# Mutating a minibinder against a Streptomyces phosphopantetheine-binding protein

The site on this Streptomyces phosphopantetheine-binding protein posed a problem of mixed chemistry. Leucine, isoleucine and valine side chains lay beside charged residues and a loop with exposed backbone, so a binder had to cover nonpolar surface without burying polar groups unpaired.

Target sequence: MPRALDTASLEQAVAEIWCDILDLPVTKPSEDFMASGGDSIQLLRLISRVKSEFGTELSLVEFLKEPTVESVVAAIAAQS

Starting binder, 91 residues: SIKEAIKRLREEAERLKVEAREKGNETALKFLEFLEEAIDRFEANGGKDAEAVRILITLHGALRVAFEEGDEDMLRYLARQMKEILDELKA

Predicted starting complex, target first:
């Protein structure tokens, strides 16, 4: 059964992508991408996965100000 | 140190510029032009924001990966993003 993503479900989906890319077991939605070990390759993977799974092109100007799961969620919601 | 990181970033960017010229990749060259300007503006703004320099290093690394993979769509995206970052530094 398809269900519309609400904010909590979207946050969980983004967090799963984030942890998969960074090889983490879990993350807090406010955790910084670079502080979590994110490098240039992982950044490209994040950009690509967010585009392919949600159709969202991240603004790096906005994302890099607060590079977190919450910011990705906000970007997806704003472009929906 | 921030000064050492900037020196290395300029050196790495120059090496990629040579490679991009050899391949005729105008998109990568445009990114590198924007990056060079962004570094100049960062230094003019005081040159003390360690987070800003880490961001510039990360974006340059992303460009190198996309360049080596031949991912032209990603190169165009990164060039647009670097231009936006440069414009914000100028504001």
């Amino acid at each position: 059964m398809p269900r519309a993503l609400d904010t909590a479900s979207l946050e969980q989906a983004v967090a799963e992508i984030w942890c998969d890319i960074l090889d983490l077991p879990v993350t807090k939605p406010s955790e910084d991408f670079m502080a979590s070990g994110g490098d240039s390759i992982q950044l490209l993977r994040l950009i690509s996965r967010v585009k392919s799974e949600f159709g969202t092109e991240l603004s790096l100007v906005e994302f890099l100000k607060e590079p977190t799961v919450e910011s990705v969620v906000a970007a997806i919601a704003a472009q929906s | 140190s921030i000064k050492e990181a900037i020196k290395r970033l300029r050196e790495e960017a120059e090496r990629l510029k040579v490679e991009a010229r050899e391949k005729g990749n105008e998109t990568a060259l445009k990114f590198l032009e924007f990056l060079e300007e962004a570094i100049d503006r960062f230094e003019a703004n005081g040159g003390k924001d360690a987070e800003a320099v880490r961001i510039l290093i990360t974006l340059h690394g992303a460009l190198r990966v996309a360049f080596e993979e031949g991912d032209e769509d990603m190169l165009r995206y990164l060039a647009r993003q670097m231009k936006e970052i440069l414009d914000e530094l100028k504001a």

All structures and outcomes were computed rather than measured, with each effect drawn from a comparison of predicted interfaces. The binder faced the target with helices 3 and 4. Mutations always refer to the binder, and each variant was built on and compared with the template, the best design up to that point.

## 1. Y77W/R80H

The Y77W/R80H substitutions sharply reduced predicted affinity, leaving no reliable pose. On binder helix 4, Y77 had rested against target I47, E57 and L60 and hydrogen-bonded to the backbone of target L58, while R80 formed a salt bridge with target E57. Tryptophan lacks the hydroxyl, and histidine is short and mostly neutral, so both polar links were plausibly compromised.

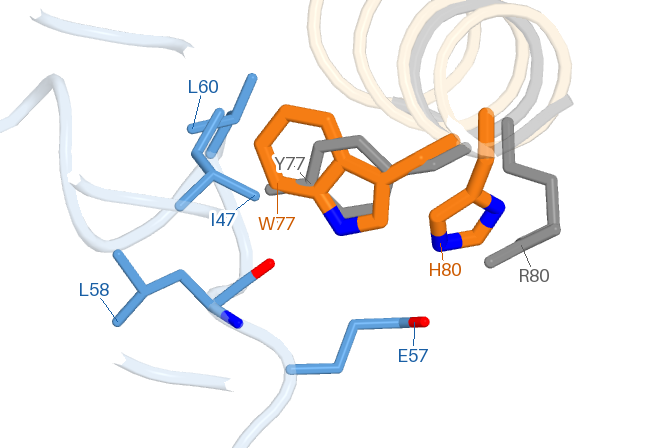
Y77W/R80H laid onto the template's pose near target I47, E57, L58 and L60, with old side chains gray, new ones orange and target residues blue. Only one of the repeated predictions is pictured each time, with dashes for its possible hydrogen bonds; only those that persist from model to model count as bonds in the text.

## 2. A62Q/R80K

A62Q/R80K, when placed in the template, shifted modelled binding very unfavorably, and the complex could not be placed with confidence. Binder A62, on helix 3, had sat against target L44. Lysine preserved the charge at binder position 80, making a larger, polar glutamine beside that leucine the likelier cause.

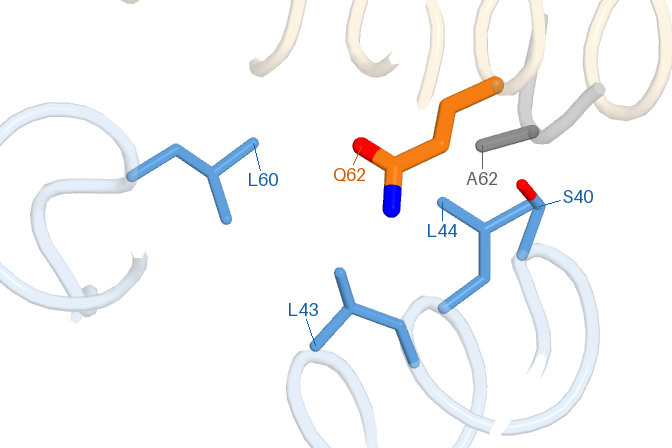
A62Q near target S40, L43, L44 and L60.

## 3. E51Q/T58I

The predicted affinity conferred by E51Q/T58I exceeded that of the template. On binder helix 3, I58 kept threonine's backbone hydrogen bond to target S40, Q51 grazed target M34 as well as L64, and R54 gained packing against target M34. A less polar face may have suited this methionine, though the mutations' contributions could not be separated. This variant became the template.

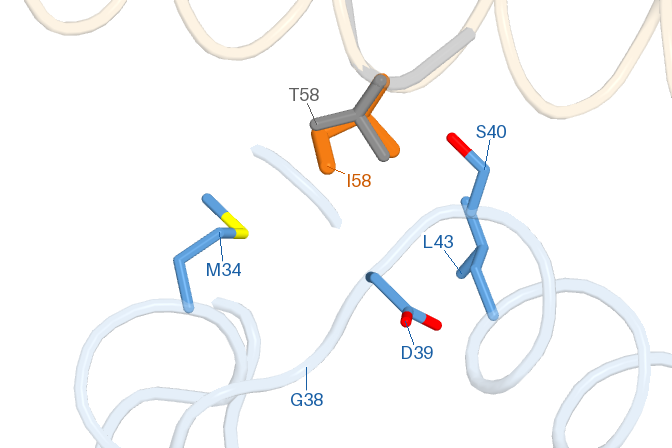
T58I near target M34, D39, S40 and L43.

## 4. Q51V/G61Q/Y77V

With Q51V/G61Q/Y77V applied, binding was predicted to be greatly reduced. Binder Q61 hydrogen-bonded to target S40, but I58 lost its bond to that serine, and neither new valine held a steady contact. Valine at binder position 77 appeared too short to replace the tyrosine's packing and hydrogen bond.

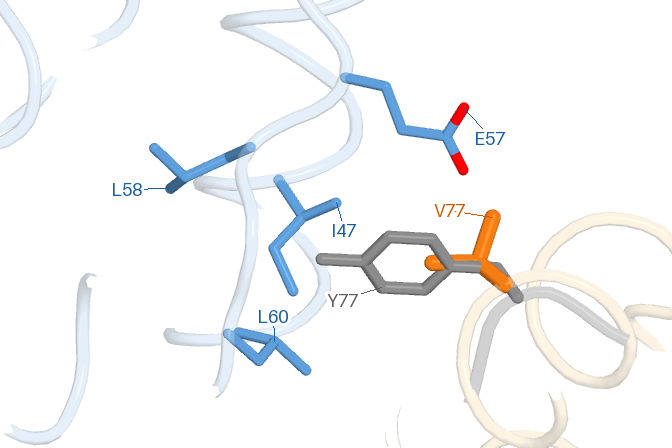
Y77V near target I47, E57, L58 and L60.

## 5. Q81M/E84P

The Q81M/E84P substitutions severely reduced computed affinity, and no dependable pose emerged. Binder Q81 had packed against target L60 and hydrogen-bonded to its backbone, a bond methionine was ill equipped to replace. Binder E84 had only brushed target S59 and V61, but proline there could have distorted helix 4.

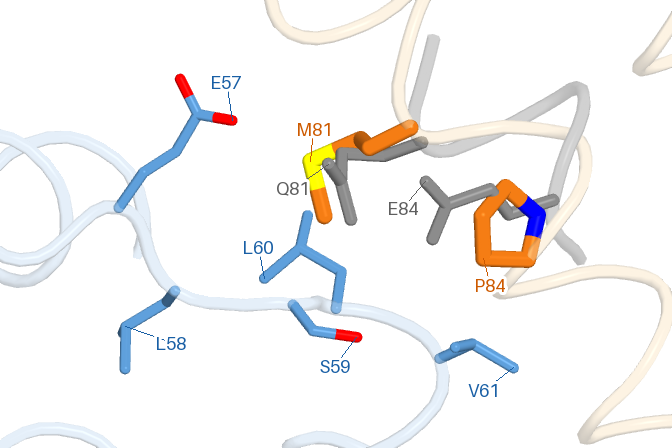
Q81M/E84P laid onto the template's pose near target S59, L60 and V61.

## 6. I58T/E88D

In the template, I58T/E88D shifted predicted binding unfavorably. Binder D88 kept the salt bridge to target K65, packed on target V61 and avoided glutamate's close approach to target E62. Binder T58 still bonded to target S40, but R54 left target M34, which may have contributed to the decline.

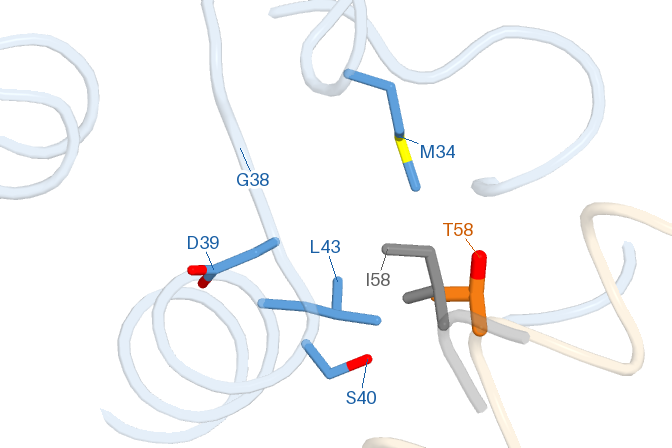
I58T near target M34, D39, S40 and L43.

## 7. I58T/Q81S

The modelled affinity of I58T/Q81S trailed the template's. Binder T58 retained the bond to target S40, and E84 gained packing on target V61. Binder S81 still touched target L60 but lost the hydrogen bond to its backbone, presumably for lack of reach. Either mutation could have been responsible.

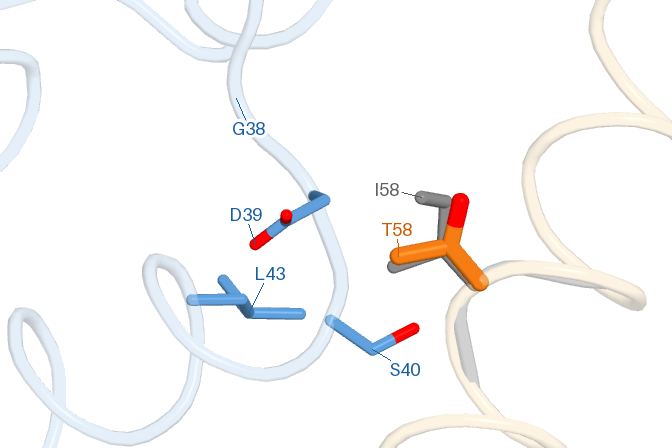
I58T near target D39, S40 and L43.

## 8. G61D/A62W/Q81T

With G61D/A62W/Q81T applied, expected binding was much reduced. Binder W62 spread beyond alanine's contacts with target S40 and L44 to reach L43, I47 and L60, but the pose shifted. Binder R54, I58 and L59 lost contacts, and D61 and T81 made no stable ones. The bulky ring seemed to gain its packing by displacing the rest of helix 3.

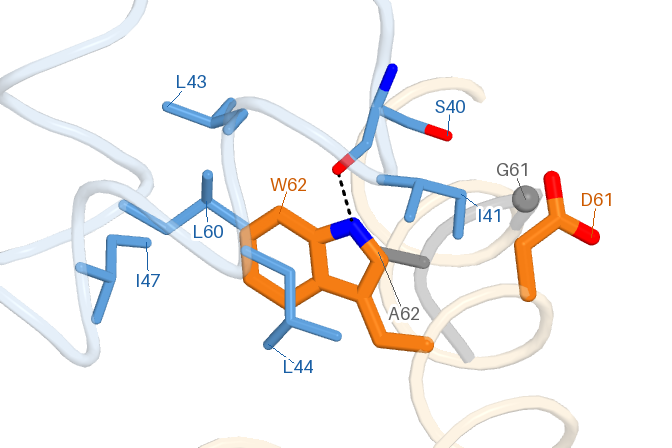
A62W and G61D near target S40, L43, L44, I47 and L60.

## 9. K48E/I58T/G61A

The K48E/I58T/G61A substitutions reduced predicted affinity. Binder loop position 48 stayed clear of the target, and A61, like glycine, only skimmed target S40. Binder T58 traded the S40 bond for packing on target L64, while R54 and L59 lost target M34 and L64, respectively. Helix 3 appeared less well seated, despite new packing between binder Q81 and target S59.

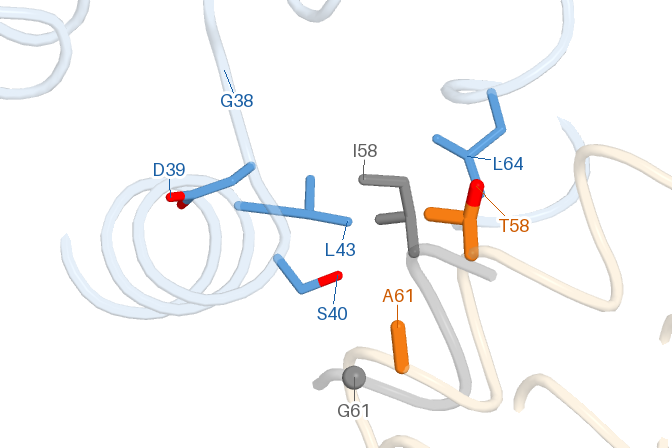
I58T and G61A near target S40, L43 and L64.

## 10. I58T/G61A/Q81S

I58T/G61A/Q81S left modelled binding about where it was. Helix 3 rearranged much as in variant 9, and binder S81 gave up its hydrogen bond. However, binder I55 reached target K65, Y77 bonded to the backbone of target L60, and E84 bonded to target S59. These gains may have offset the losses, suggesting that a mutation's cost depended on its neighbors.

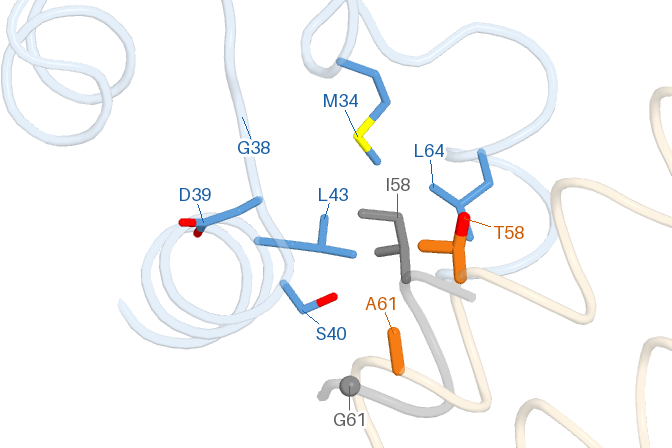
I58T and G61A near target M34, S40, L43 and L64.

## 11. I55V/I58L/M74R

The computed affinity conferred by I55V/I58L/M74R roughly equaled the template's. Binder V55 still covered target L64, and L58 packed against target M34, D39, S40 and L43, although R54 left the methionine. On binder helix 4, R74 kept methionine's contact with target L44 but exchanged target I47 for a hydrogen bond to S48. Gains and losses apparently balanced.

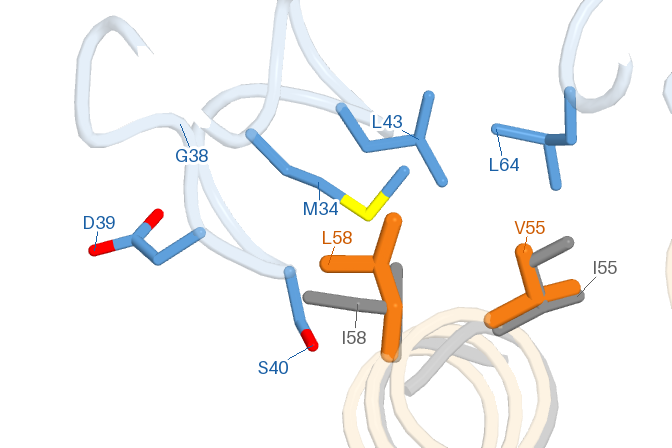
I58L and I55V near target M34, S40, L43 and L64.

## 12. I55R/R80K/E84A

With I55R/R80K/E84A applied, binding was predicted to be maintained. Binder R55 lay against target L64 and hydrogen-bonded to its backbone, I58 gained packing on target S40 and L43, and A84 removed little contact. Binder K80 preserved the salt bridge to target E57, strengthening the suspicion against A62Q in variant 2.

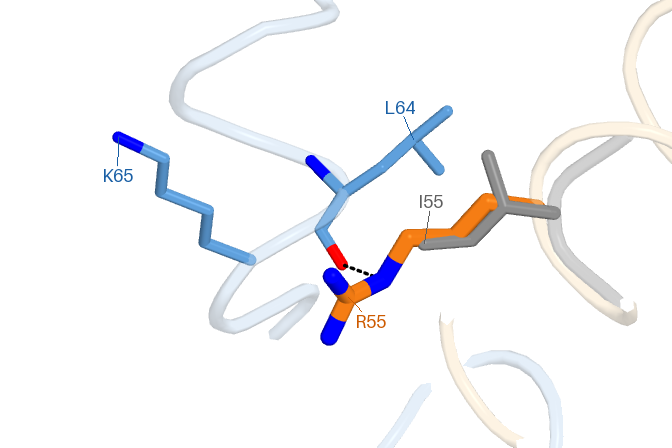
I55R near target L64 and K65.

## 13. I58V/I85V/E88K

The I58V/I85V/E88K substitutions lowered expected affinity. Binder K88 switched salt-bridge partners from target K65 to E62, and V85 stayed on target V61. Binder V58 lost the bond to target S40 and settled on target L64, which binder L59 vacated. The two smaller side chains may have filled the interface less well.

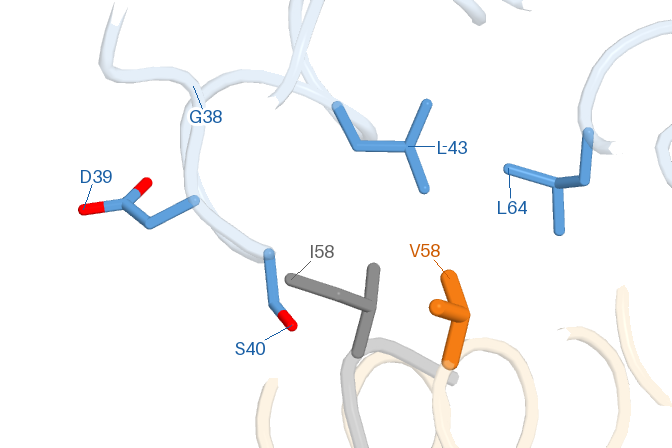
I58V near target S40, L43 and L64.

## 14. I55M/M74V/R80K

Placed in the template, I55M/M74V/R80K shifted predicted binding unfavorably. Binder M55 and K80 kept their contacts with target L64 and E57, respectively. Binder V74, however, lost target I47 and scarcely reached L44. Since arginine had been accommodated there, length seemed the likely requirement.

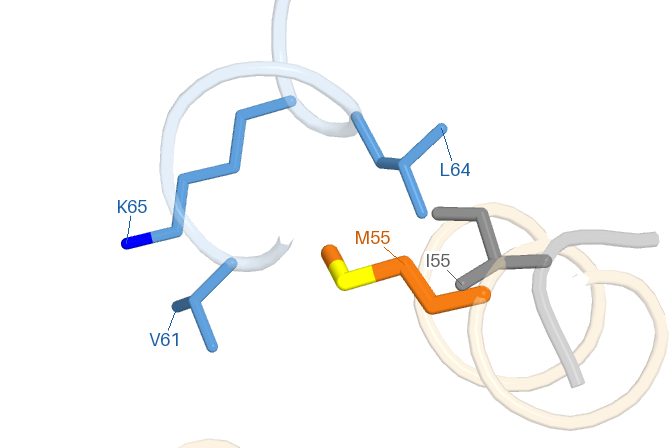
I55M near target V61, L64 and K65.

## 15. R54Q/I55L/Y77E

The modelled affinity of R54Q/I55L/Y77E fell far behind the template's, with no trustworthy pose. Binder R54 and I55 had covered target M34 and L64, yet earlier variants had tolerated changes to both contacts. Y77E was the stronger suspect, replacing an aromatic ring with a negative charge beside target E57.

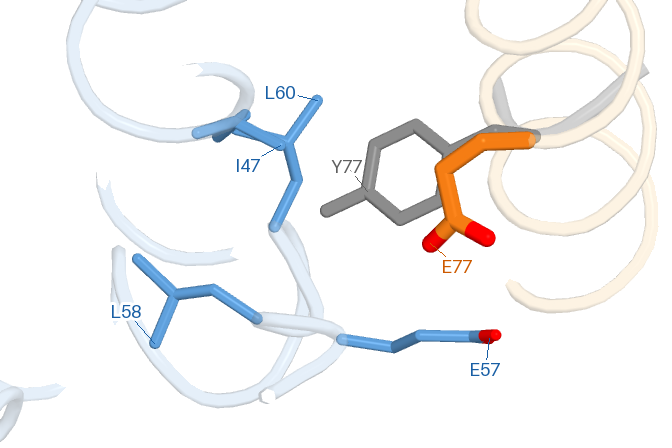
Y77E near target I47, E57, L58 and L60.

## 16. L59M/R64A/I85L

With L59M/R64A/I85L applied, binding was predicted to be enhanced. Binder M59 packed on target L60 and V61, whereas leucine had touched target L64. Binder L85 remained on target V61, and position 64 made no lasting contact before or after.

Binder Y77 and Q81 added hydrogen bonds to the backbones of target L60 and V61, respectively, while R54 lost its packing and I58 its hydrogen bond. Flexible methionine may have let helix 4 settle against the target, although no mutation was tested alone. This variant became the template.

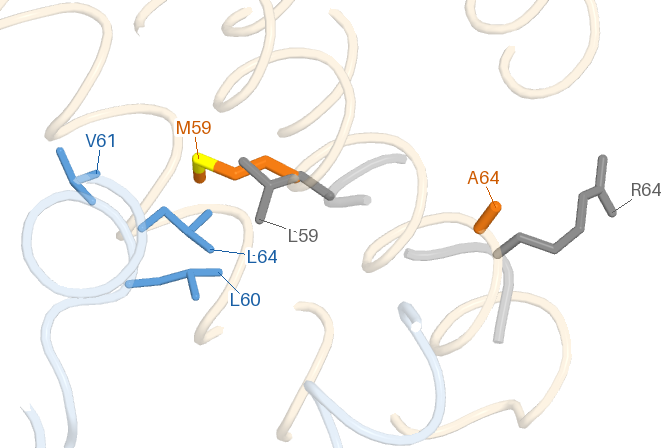
L59M and R64A near target L60, V61 and L64.

## 17. V65D/Q81S

The V65D/Q81S substitutions were about neutral for predicted affinity. Binder V65 had covered target I41 and L44, whereas aspartate kept I41 and hydrogen-bonded to target S40. Binder S81 lost both of glutamine's bonds to the target backbone, and M59 lost target V61. The contacts did not readily explain why this cost so little.

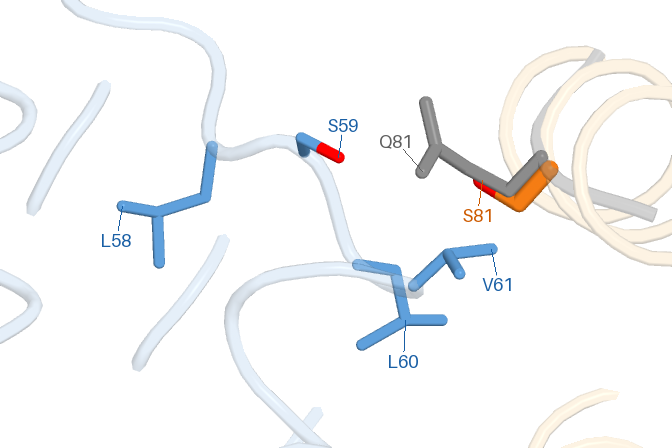
Q81S near target S59, L60 and V61.

## 18. D49S/V65D/E84Q

D49S/V65D/E84Q left computed binding essentially unchanged. Binder loop position 49 remained out of contact, and D65 behaved as before. Binder Q84 kept glutamate's hydrogen bond to target S59 and packing on V61 while removing a like charge near target E62, with no evident net benefit.

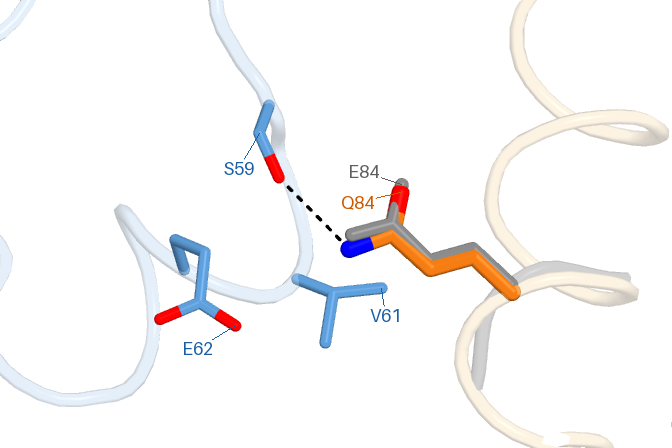
E84Q near target S59, V61 and E62.

## 19. E69R/Y77S/Q81V

The predicted affinity conferred by E69R/Y77S/Q81V trailed the template's by a wide margin, and the pose was indeterminate. Binder E69 had made no consistent contact, but Y77 and Q81 had together gripped the backbone of target L58, L60 and V61. Serine probably lacked the reach to continue this, and valine had no polar side chain to offer.

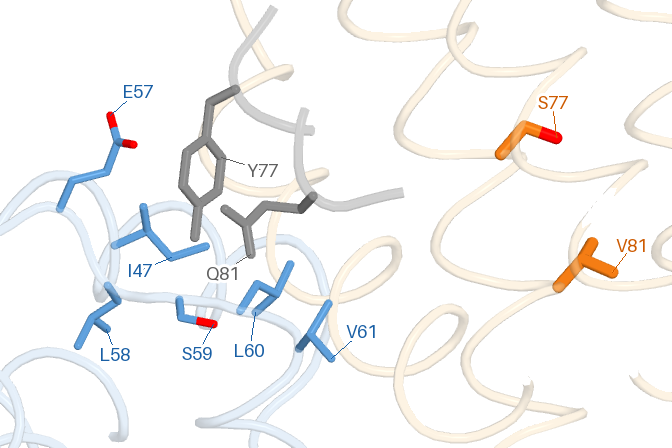
Y77S/Q81V laid onto the template's pose near target I47, E57, L58, L60 and V61.

## The final design and the target's preferences

Variant 16 was the best overall, carrying E51Q/T58I/L59M/R64A/I85L. Its modelled interface was confident, and its predicted binding far surpassed that of the starting design.

Final sequence: SIKEAIKRLREEAERLKVEAREKGNETALKFLEFLEEAIDRFEANGGKDAQAVRILIIMHGALAVAFEEGDEDMLRYLARQMKELLDELKA

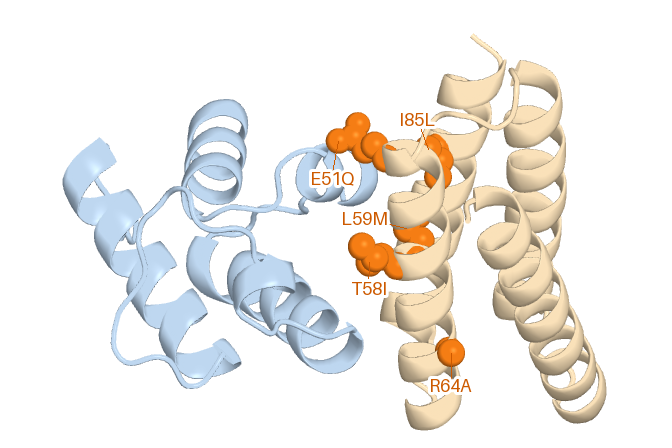
The final complex, with the target pale blue, the binder pale orange and side chains that differ from the start as orange spheres.

The predictions favored tyrosine at binder position 77, covering target I47 and L60 while bonding to the nearby backbone. Every variant that replaced it fared far worse, though each carried other mutations. Binder Q81 extended this hydrogen bonding but was sometimes dispensable, and position 80 suited a long cation facing target E57.

Elsewhere, the predictions favored isoleucine or leucine at binder position 58 near target M34, a long side chain at 74 over target L44, and M59 with L85 around target V61. Binder Q51 and E88 met target K65 at the edge. Binder positions 55, 65 and 84 accepted varied chemistry. The changes to avoid, as inferred from these combined mutations, were bulk at binder position 62, a short side chain at 74, proline within helix 4 and, above all, loss of the tyrosine at 77.